# An antibody Fv against the strand and helix face of a BolA family regulator

This site, on a BolA family transcriptional regulator from a Deltaproteobacteria bacterium, poses a problem of mixed chemistry. Greasy side chains lie among acids and amides on its strands, while the neighboring helix ends in exposed backbone. A binder has to cover the nonpolar patches without stranding polar groups.

Target sequence: MITPEEIKETLAKVLPASLIETQDLTGGGDHWQVIIVSPAFEGRGLLEQQRMVNDALKEAMNSERIHALTMKLYTPAQWEKLGS

Starting Fv: VH: EVQLVESGGGLVQPGGSLRLSCAASGFTHSNLNIHWVRQAPGKGLEWVAYIYSEEKSTYYADSVKGRFTISADTSKNTAYLQMNSLRAEDTAVYYCARGHGLVSEFIRSFLYFFYWGQGTLVTVSS VL: DIQMTQSPSSLSASVGDRVTITCRASQSISNNVAWYQQKPGKAPKLLIYSADFRRSGVPSRFSGSRSGTDFTLTISSLQPEDFATYYCQQTYSYPLTFGQGTKVEIK

The two are predicted to dock like this:
Amino acid sequence: MITPEEIKETLAKVLPASLIETQDLTGGGDHWQVIIVSPAFEGRGLLEQQRMVNDALKEAMNSERIHALTMKLYTPAQWEKLGS
Amino acid sequence: EVQLVESGGGLVQPGGSLRLSCAASGFTHSNLNIHWVRQAPGKGLEWVAYIYSEEKSTYYADSVKGRFTISADTSKNTAYLQMNSLRAEDTAVYYCARGHGLVSEFIRSFLYFFYWGQGTLVTVSS
Amino acid sequence: DIQMTQSPSSLSASVGDRVTITCRASQSISNNVAWYQQKPGKAPKLLIYSADFRRSGVPSRFSGSRSGTDFTLTISSLQPEDFATYYCQQTYSYPLTFGQGTKVEIK
């Protein structure tokens, strides 16, 4: 339905200077997890961060090319602390 | 506070042995993923060895294979570098360094050195 | 082994200058590059990883980029605290290897 490259390219347009990884949860190309480390998330609550990602992928979600999307969203500082 | 502290450096004759220690404190993850990186006086950085203690995985630079052994004691949060058959070209400041604690093949963050110790000097001289 | 050919070996610059340091990998390594800063008598500090991702707390004047096997560290407006030696590092395969270093000195 959708490729990891298309997801990464779409997200990179709205989240510059970000580390973006994708995982196809089922192998079917329609259930995805994204892991995003972005300075654009700084100062924003989790709900707002999720909206930024959902808005960027709205066309793919609305067209059902993505049926399910889960997210792990971090600021650079949060991600670095998580790995301490 | 996250900290790495090396110890065990000193003066040794060619053919001799030393054991370096890298004590870790303040880290969230109890598993050790420790690299040793050395720097000869006035020279650049050279990666030496790596251990990921959970899987007992070890890797070595060709220049030290068969002479150096990296190990870890997770109960003491300490990694060790046993250096045998030392040569003049092993003279360097030895740093321990650690990557991100979440090991991910896709991000490879365990290979970027977020944390460094202060270094310990090893001098091999006759 | 993957060689990282770093250039220049040294450069002189003034505060406010734009500084560019390059590394060329001896083979394709994707974005598996880090950049480190080292001041005399101190351990290196990580500035940039994954070729262009700035570590938290690193000033925005530092940036990284990739074009094929060529990797660049840019300091857009050099500050007094930026005079140091810089190293690139590949993280694609063992043994991990560093560039030879670039010393940035006061003009």

Every structure and effect on binding described here comes from computation rather than experiment. Antibody residues are marked HC (heavy chain) or LC (light chain) and numbered sequentially along each chain; unmarked residues are the target's. Each candidate is built on the incumbent, the best design so far, and its mutations are kept only if it is predicted to be better.

## The strand face

Against the target, the HC I107L + LC F53L candidate is predicted to perform far better than the starting design. HC L107, in CDR-H3, keeps E21 and trades W79 for I35. LC L53, in CDR-L2, covers L19 and V37, where the ring also reached A17, S18 and P76. LC Y49 gains contact with L19 and a hydrogen bond to E80. The leucines may let their neighbors settle closer, and the pair is carried forward.

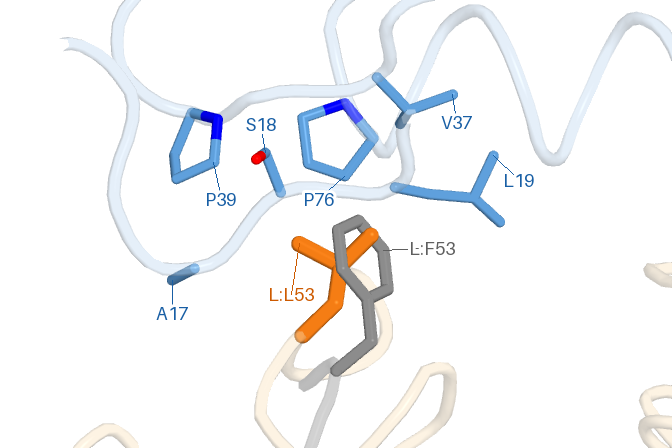
LC F53L near target L19, V37 and P76, with the old side chain gray, the new one orange and target residues blue. The close-ups each come from a single predicted structure, whose polar contacts are dashed; the text follows the consensus of the predictions, so the two can differ.

## The helix end and its neighbors

With HC R98Y + LC R55K, predicted affinity falls sharply. Tyrosine preserves the arginine's hydrogen bond to the G83 backbone, and LC 55 still only grazes E80. The losses lie elsewhere: HC H29 and HC Y115 give up contacts with S84, and LC Y49 its bond to E80.

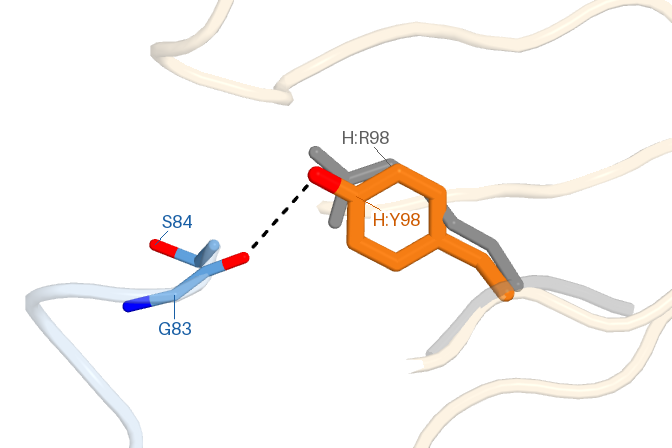
HC R98Y beside target G83 and S84.

HC R98I + LC D52S is likely very detrimental to binding, relative to the incumbent. No reliable complex emerges. Isoleucine's side chain cannot replace the hydrogen bond to G83, a plausible cause, though the change beside A17 may also contribute.

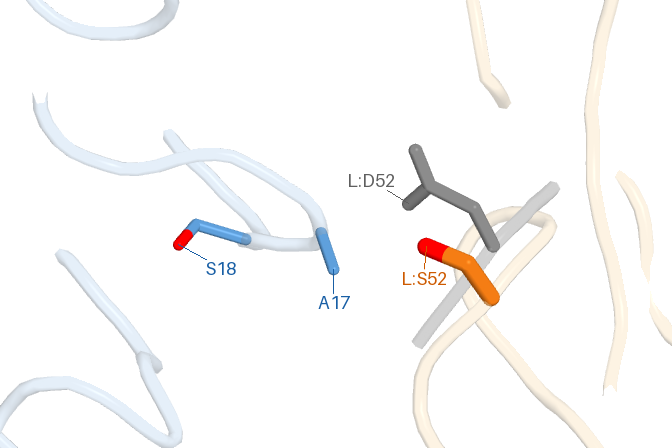
LC D52S beside target A17 and S18.

The HC R98H + HC L102F candidate is predicted to perform far worse than the incumbent. Its placement is also uncertain. Histidine may be too short to reach G83, or phenylalanine may fit poorly where leucine meets W79 and L82.

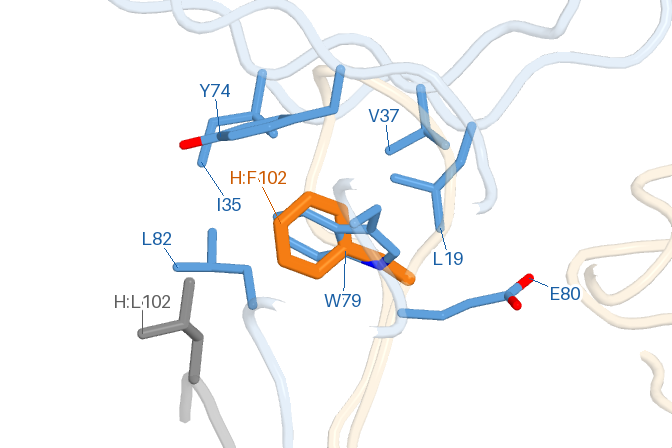
HC L102F near target W79 and L82, with the variant laid onto the earlier design's pose.

Under HC F27L + LC Y49W, modelled affinity drops steeply. The model settles on no dependable arrangement. HC F27, in CDR-H1, rests against S84, while the framework residue LC Y49 touches L19 and W79 and hydrogen-bonds to E80. Tryptophan adds bulk and removes the hydroxyl, but either mutation could be responsible.

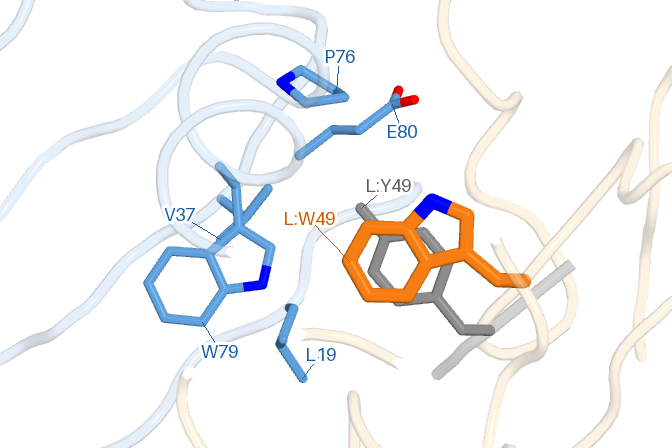
LC Y49W among target L19, W79 and E80.

## CDR-H3 across strands and helix

HC F106Y + HC F114N is likely to harm binding greatly. The phenylalanines lie against T22 and Q23, and against E80, respectively; neither replacement holds a steady contact. HC S109 and HC F110 pick up E21, suggesting that the loop shifts.

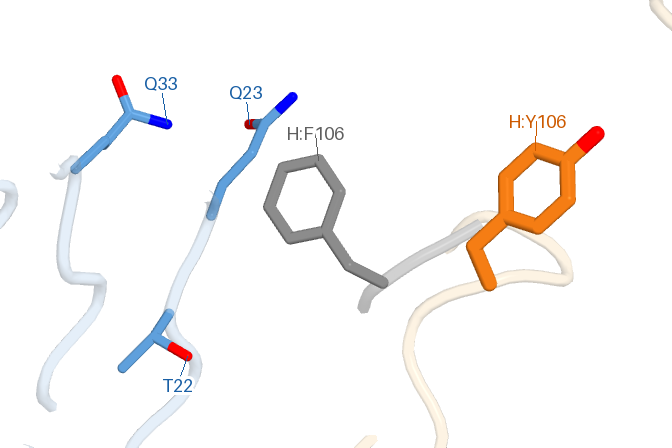
HC F106Y near target T22, Q23 and Q33.

The HC H100A candidate is expected to bind far less well than the incumbent. It yields no trustworthy bound structure. Histidine both lies against W79 and G83 and hydrogen-bonds to their backbone, and a methyl group can hardly replace either role. As a lone mutation, this directly supports the position's importance.

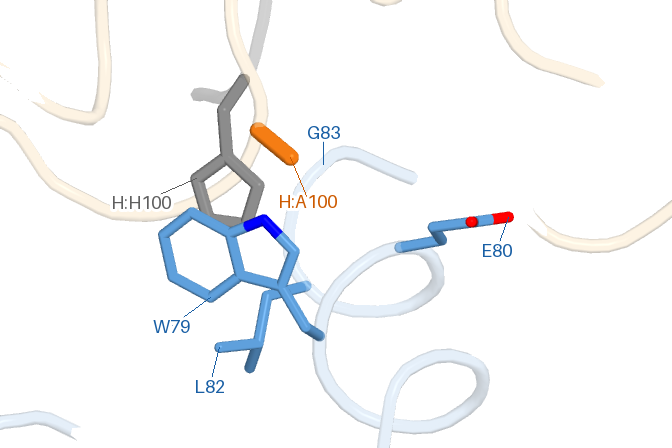
HC H100A beside target W79, E80, L82 and G83.

With HC L102Y, computed affinity falls. Tyrosine keeps W79 and gains a hydrogen bond to K72, but gives up L82. An exposed polar bond probably does not repay the lost nonpolar contact.

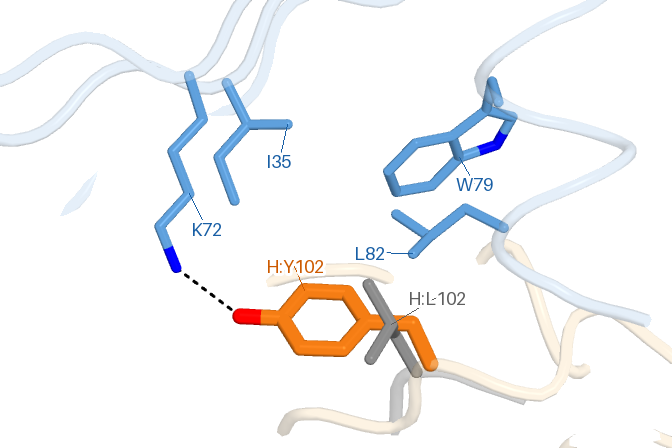
HC L102Y among target K72, W79 and L82.

HC Y52I + HC F106W is likely beneficial for binding. HC 52, in CDR-H2, has no lasting target contact before or after. Tryptophan keeps T22 and Q23, extends over E21, Q33 and I35, and hydrogen-bonds to Q23. A broad ring with an NH donor suits this partly polar surface and probably explains the gain, although it is not tested alone. Both mutations enter the incumbent.

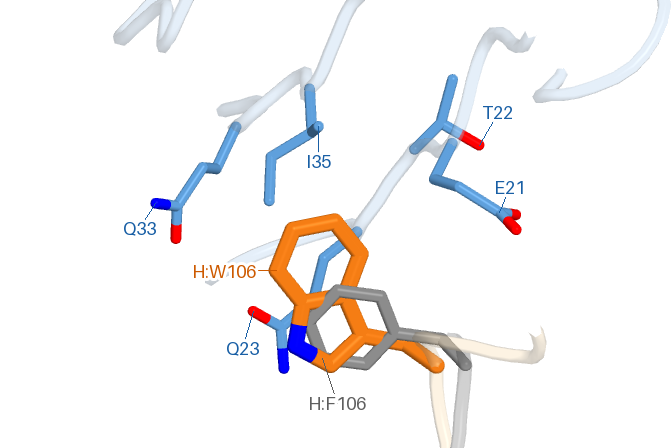
HC F106W against target E21, T22, Q23, Q33 and I35.

The HC L107R + HC S109A candidate is predicted to fare far worse than the incumbent. Arginine loses the leucine's contacts with E21 and I35, forming no stable salt bridge despite the nearby acid. Alanine only brushes W79, where serine rested. HC W106 loses T22 and its bond to Q23, and a new salt bridge from HC E105 to K72 does not compensate.

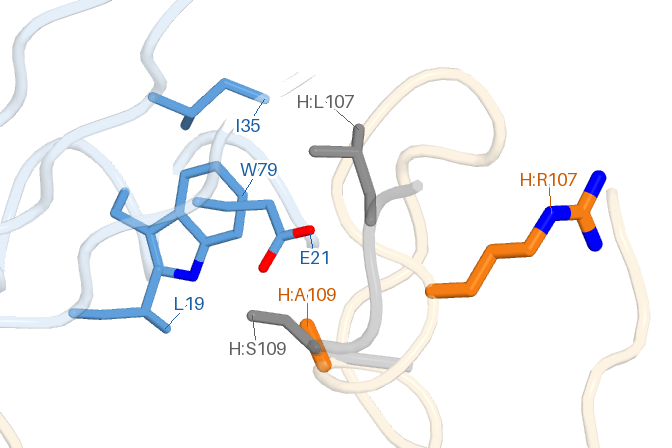
HC S109A + HC L107R near target L19, E21, I35 and W79.

With HC L107Q + LC L53F, expected affinity declines sharply. Glutamine keeps I35 but swaps E21 for W79, and the restored ring adds S18. LC Y49 loses L19, W79 and its bond to E80. This roughly reverses the first candidate's effect on that tyrosine, hinting that a ring at LC 53 displaces it, though HC 107 changes both times.

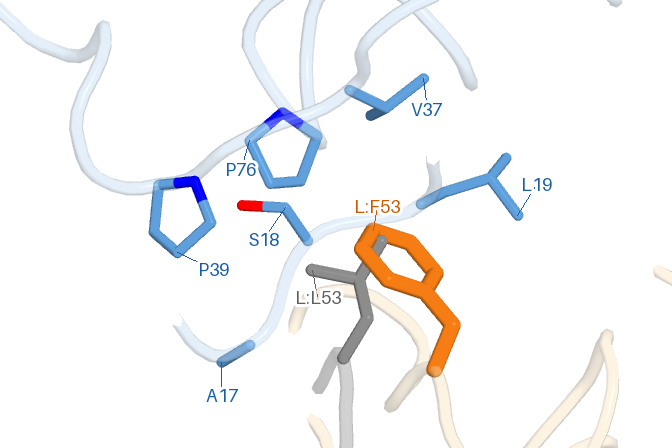
LC L53F over target A17, S18, L19, V37 and P76.

HC H100L + HC W106H is likely to be strongly detrimental to binding. Leucine touches E80 and G83 but cannot make the histidine's backbone hydrogen bonds, and HC R98 also lets go of G83. The smaller ring at HC 106 retains only E21. Both the helix and strand contacts thus erode together.

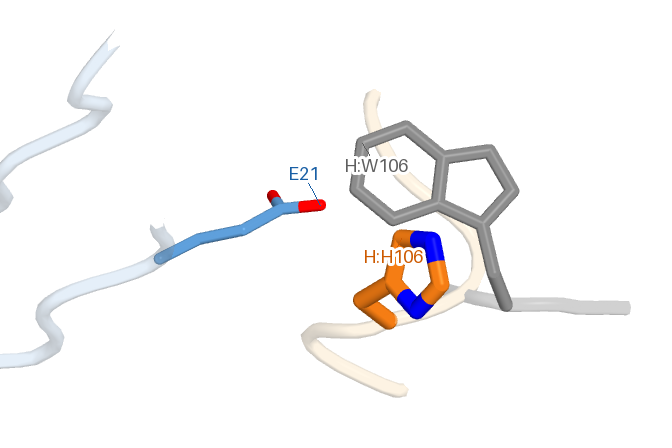
HC W106H beside target E21, with the old binder laid onto the new pose.

## The rim and CDR-L2

The HC Y112F candidate is predicted to perform worse than the incumbent. Either ring only skims L19, so direct contact does not explain the result. LC Y49 loses W79, suggesting that the hydroxyl may help organize the antibody's own surface.

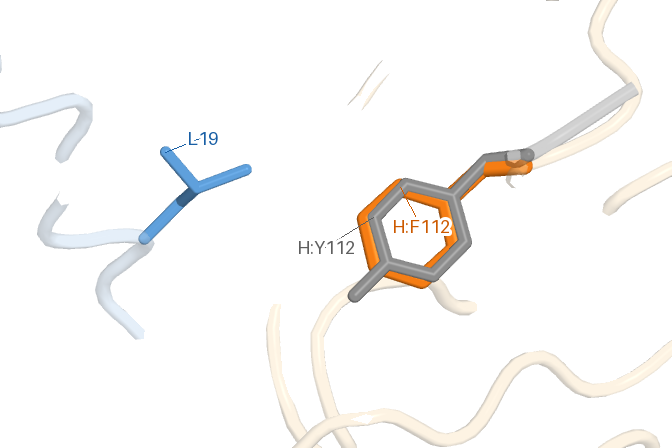
HC Y112F near target L19.

With HC G99S + LC D52E, modelled affinity falls a long way. HC 99 remains at the fringe of G83, and LC 52 stays against A17. However, HC R98 loses its bond to G83, and HC W106 slips off E21 and T22. Glycine may permit a CDR-H3 shape that serine disturbs, though the longer acid could share the blame.

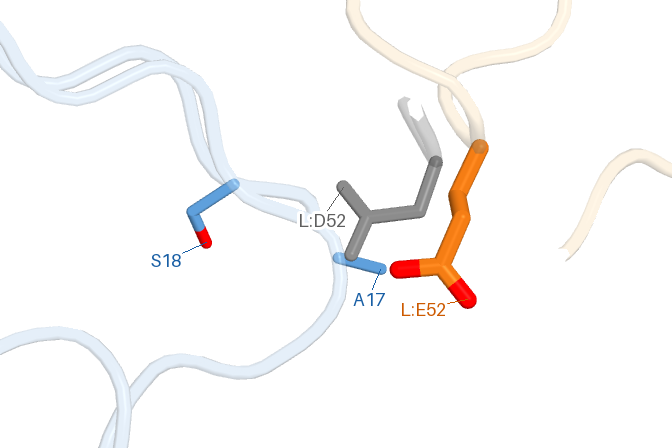
LC D52E beside target A17 and S18.

HC Y115F + LC S56G is likely to weaken binding greatly. Phenylalanine still meets S84, and glycine keeps the backbone hydrogen bond to E80 but loses A77. HC L102 also parts from L82, and LC Y49 from W79. These modest changes explain the size of the drop only in part.

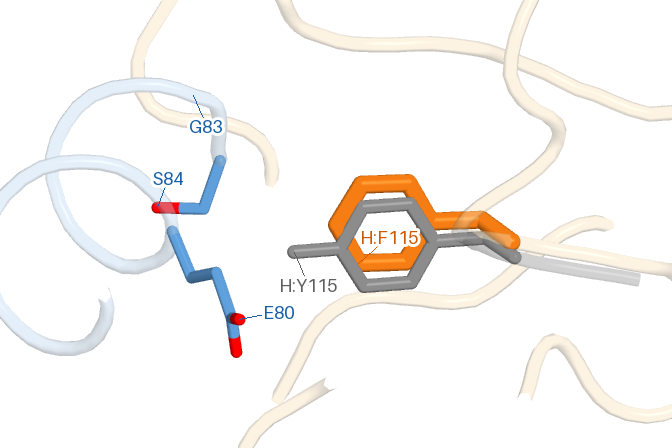
HC Y115F near target E80, G83 and S84.

The HC S109P + LC S56K candidate is computed to do far worse than the incumbent. No convincing binding mode is found. Both serines sit close against the helix, at W79 and A77 respectively. Proline may distort CDR-H3, or lysine may crowd the helix.

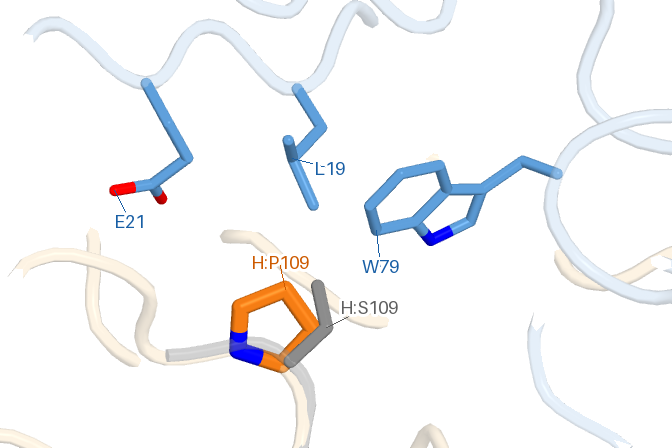
HC S109P near target L19, E21 and W79.

Under HC L102I + LC L53S, predicted affinity drops markedly. Isoleucine keeps L82 but loses W79. Serine hydrogen-bonds to the S18 and L19 backbone while abandoning A17, V37 and P76. LC R55 gains a salt bridge to E80, yet the added polar contacts apparently cannot replace the lost nonpolar cover.

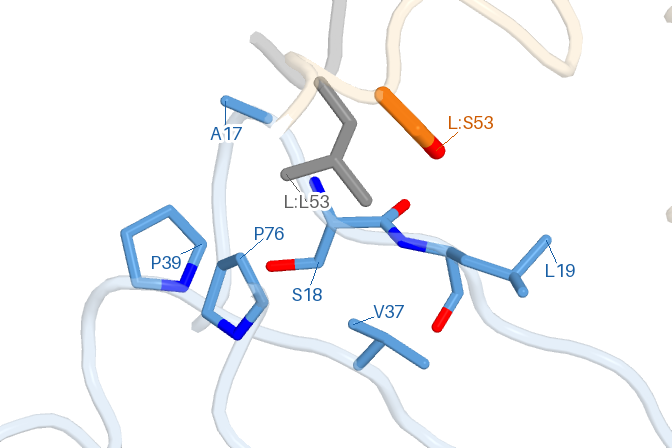
LC L53S near target S18, L19, V37 and P76.

LC D52A is likely beneficial for binding, relative to the incumbent. Alanine touches A17 just as aspartate does, so the contacts offer no explanation. Removing a charge beside a nonpolar residue may lower the cost of shedding water. The mutation is kept.

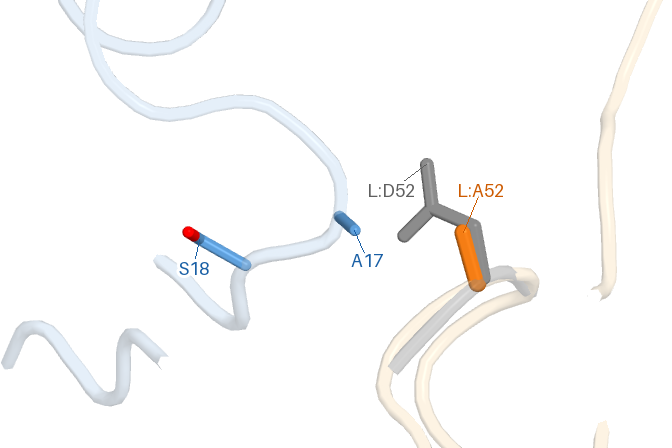
LC D52A beside target A17 and S18.

## What the site favors

The best design carries HC Y52I + HC F106W + HC I107L + LC D52A + LC F53L. It is predicted to bind far better than the starting Fv, with a confidently modelled interface.

Final Fv: VH: EVQLVESGGGLVQPGGSLRLSCAASGFTHSNLNIHWVRQAPGKGLEWVAYIISEEKSTYYADSVKGRFTISADTSKNTAYLQMNSLRAEDTAVYYCARGHGLVSEWLRSFLYFFYWGQGTLVTVSS VL: DIQMTQSPSSLSASVGDRVTITCRASQSISNNVAWYQQKPGKAPKLLIYSAALRRSGVPSRFSGSRSGTDFTLTISSLQPEDFATYYCQQTYSYPLTFGQGTKVEIK

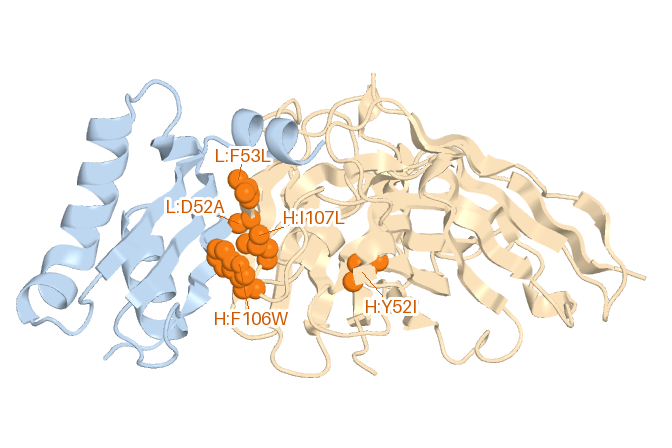
The whole final complex, with the target pale blue, the binder pale orange and side chains that differ from the start as orange spheres.

At the helix end, the predictions favor hydrogen bonds to the target's backbone: HC H100 to W79 and G83, HC R98 and HC G101 to G83, and HC T28 and HC H29 around L82 and S84. Leucine at HC 102 spans W79 and L82, while LC Y49 links L19 to W79 and E80.

On the strands, they favor a broad, hydrogen-bonding aromatic at HC 106, leucine at HC 107 against E21 and I35, and leucine at LC 53 over L19 and V37. Beside A17, alanine is preferred to aspartate at LC 52.

They argue against replacing HC H100, removing the HC Y112 hydroxyl, or trading nonpolar cover for scattered polar contacts. HC R98, HC G99, HC S109, HC F114, HC Y115, LC Y49 and LC S56 also look best left alone, though that evidence comes only from paired mutations.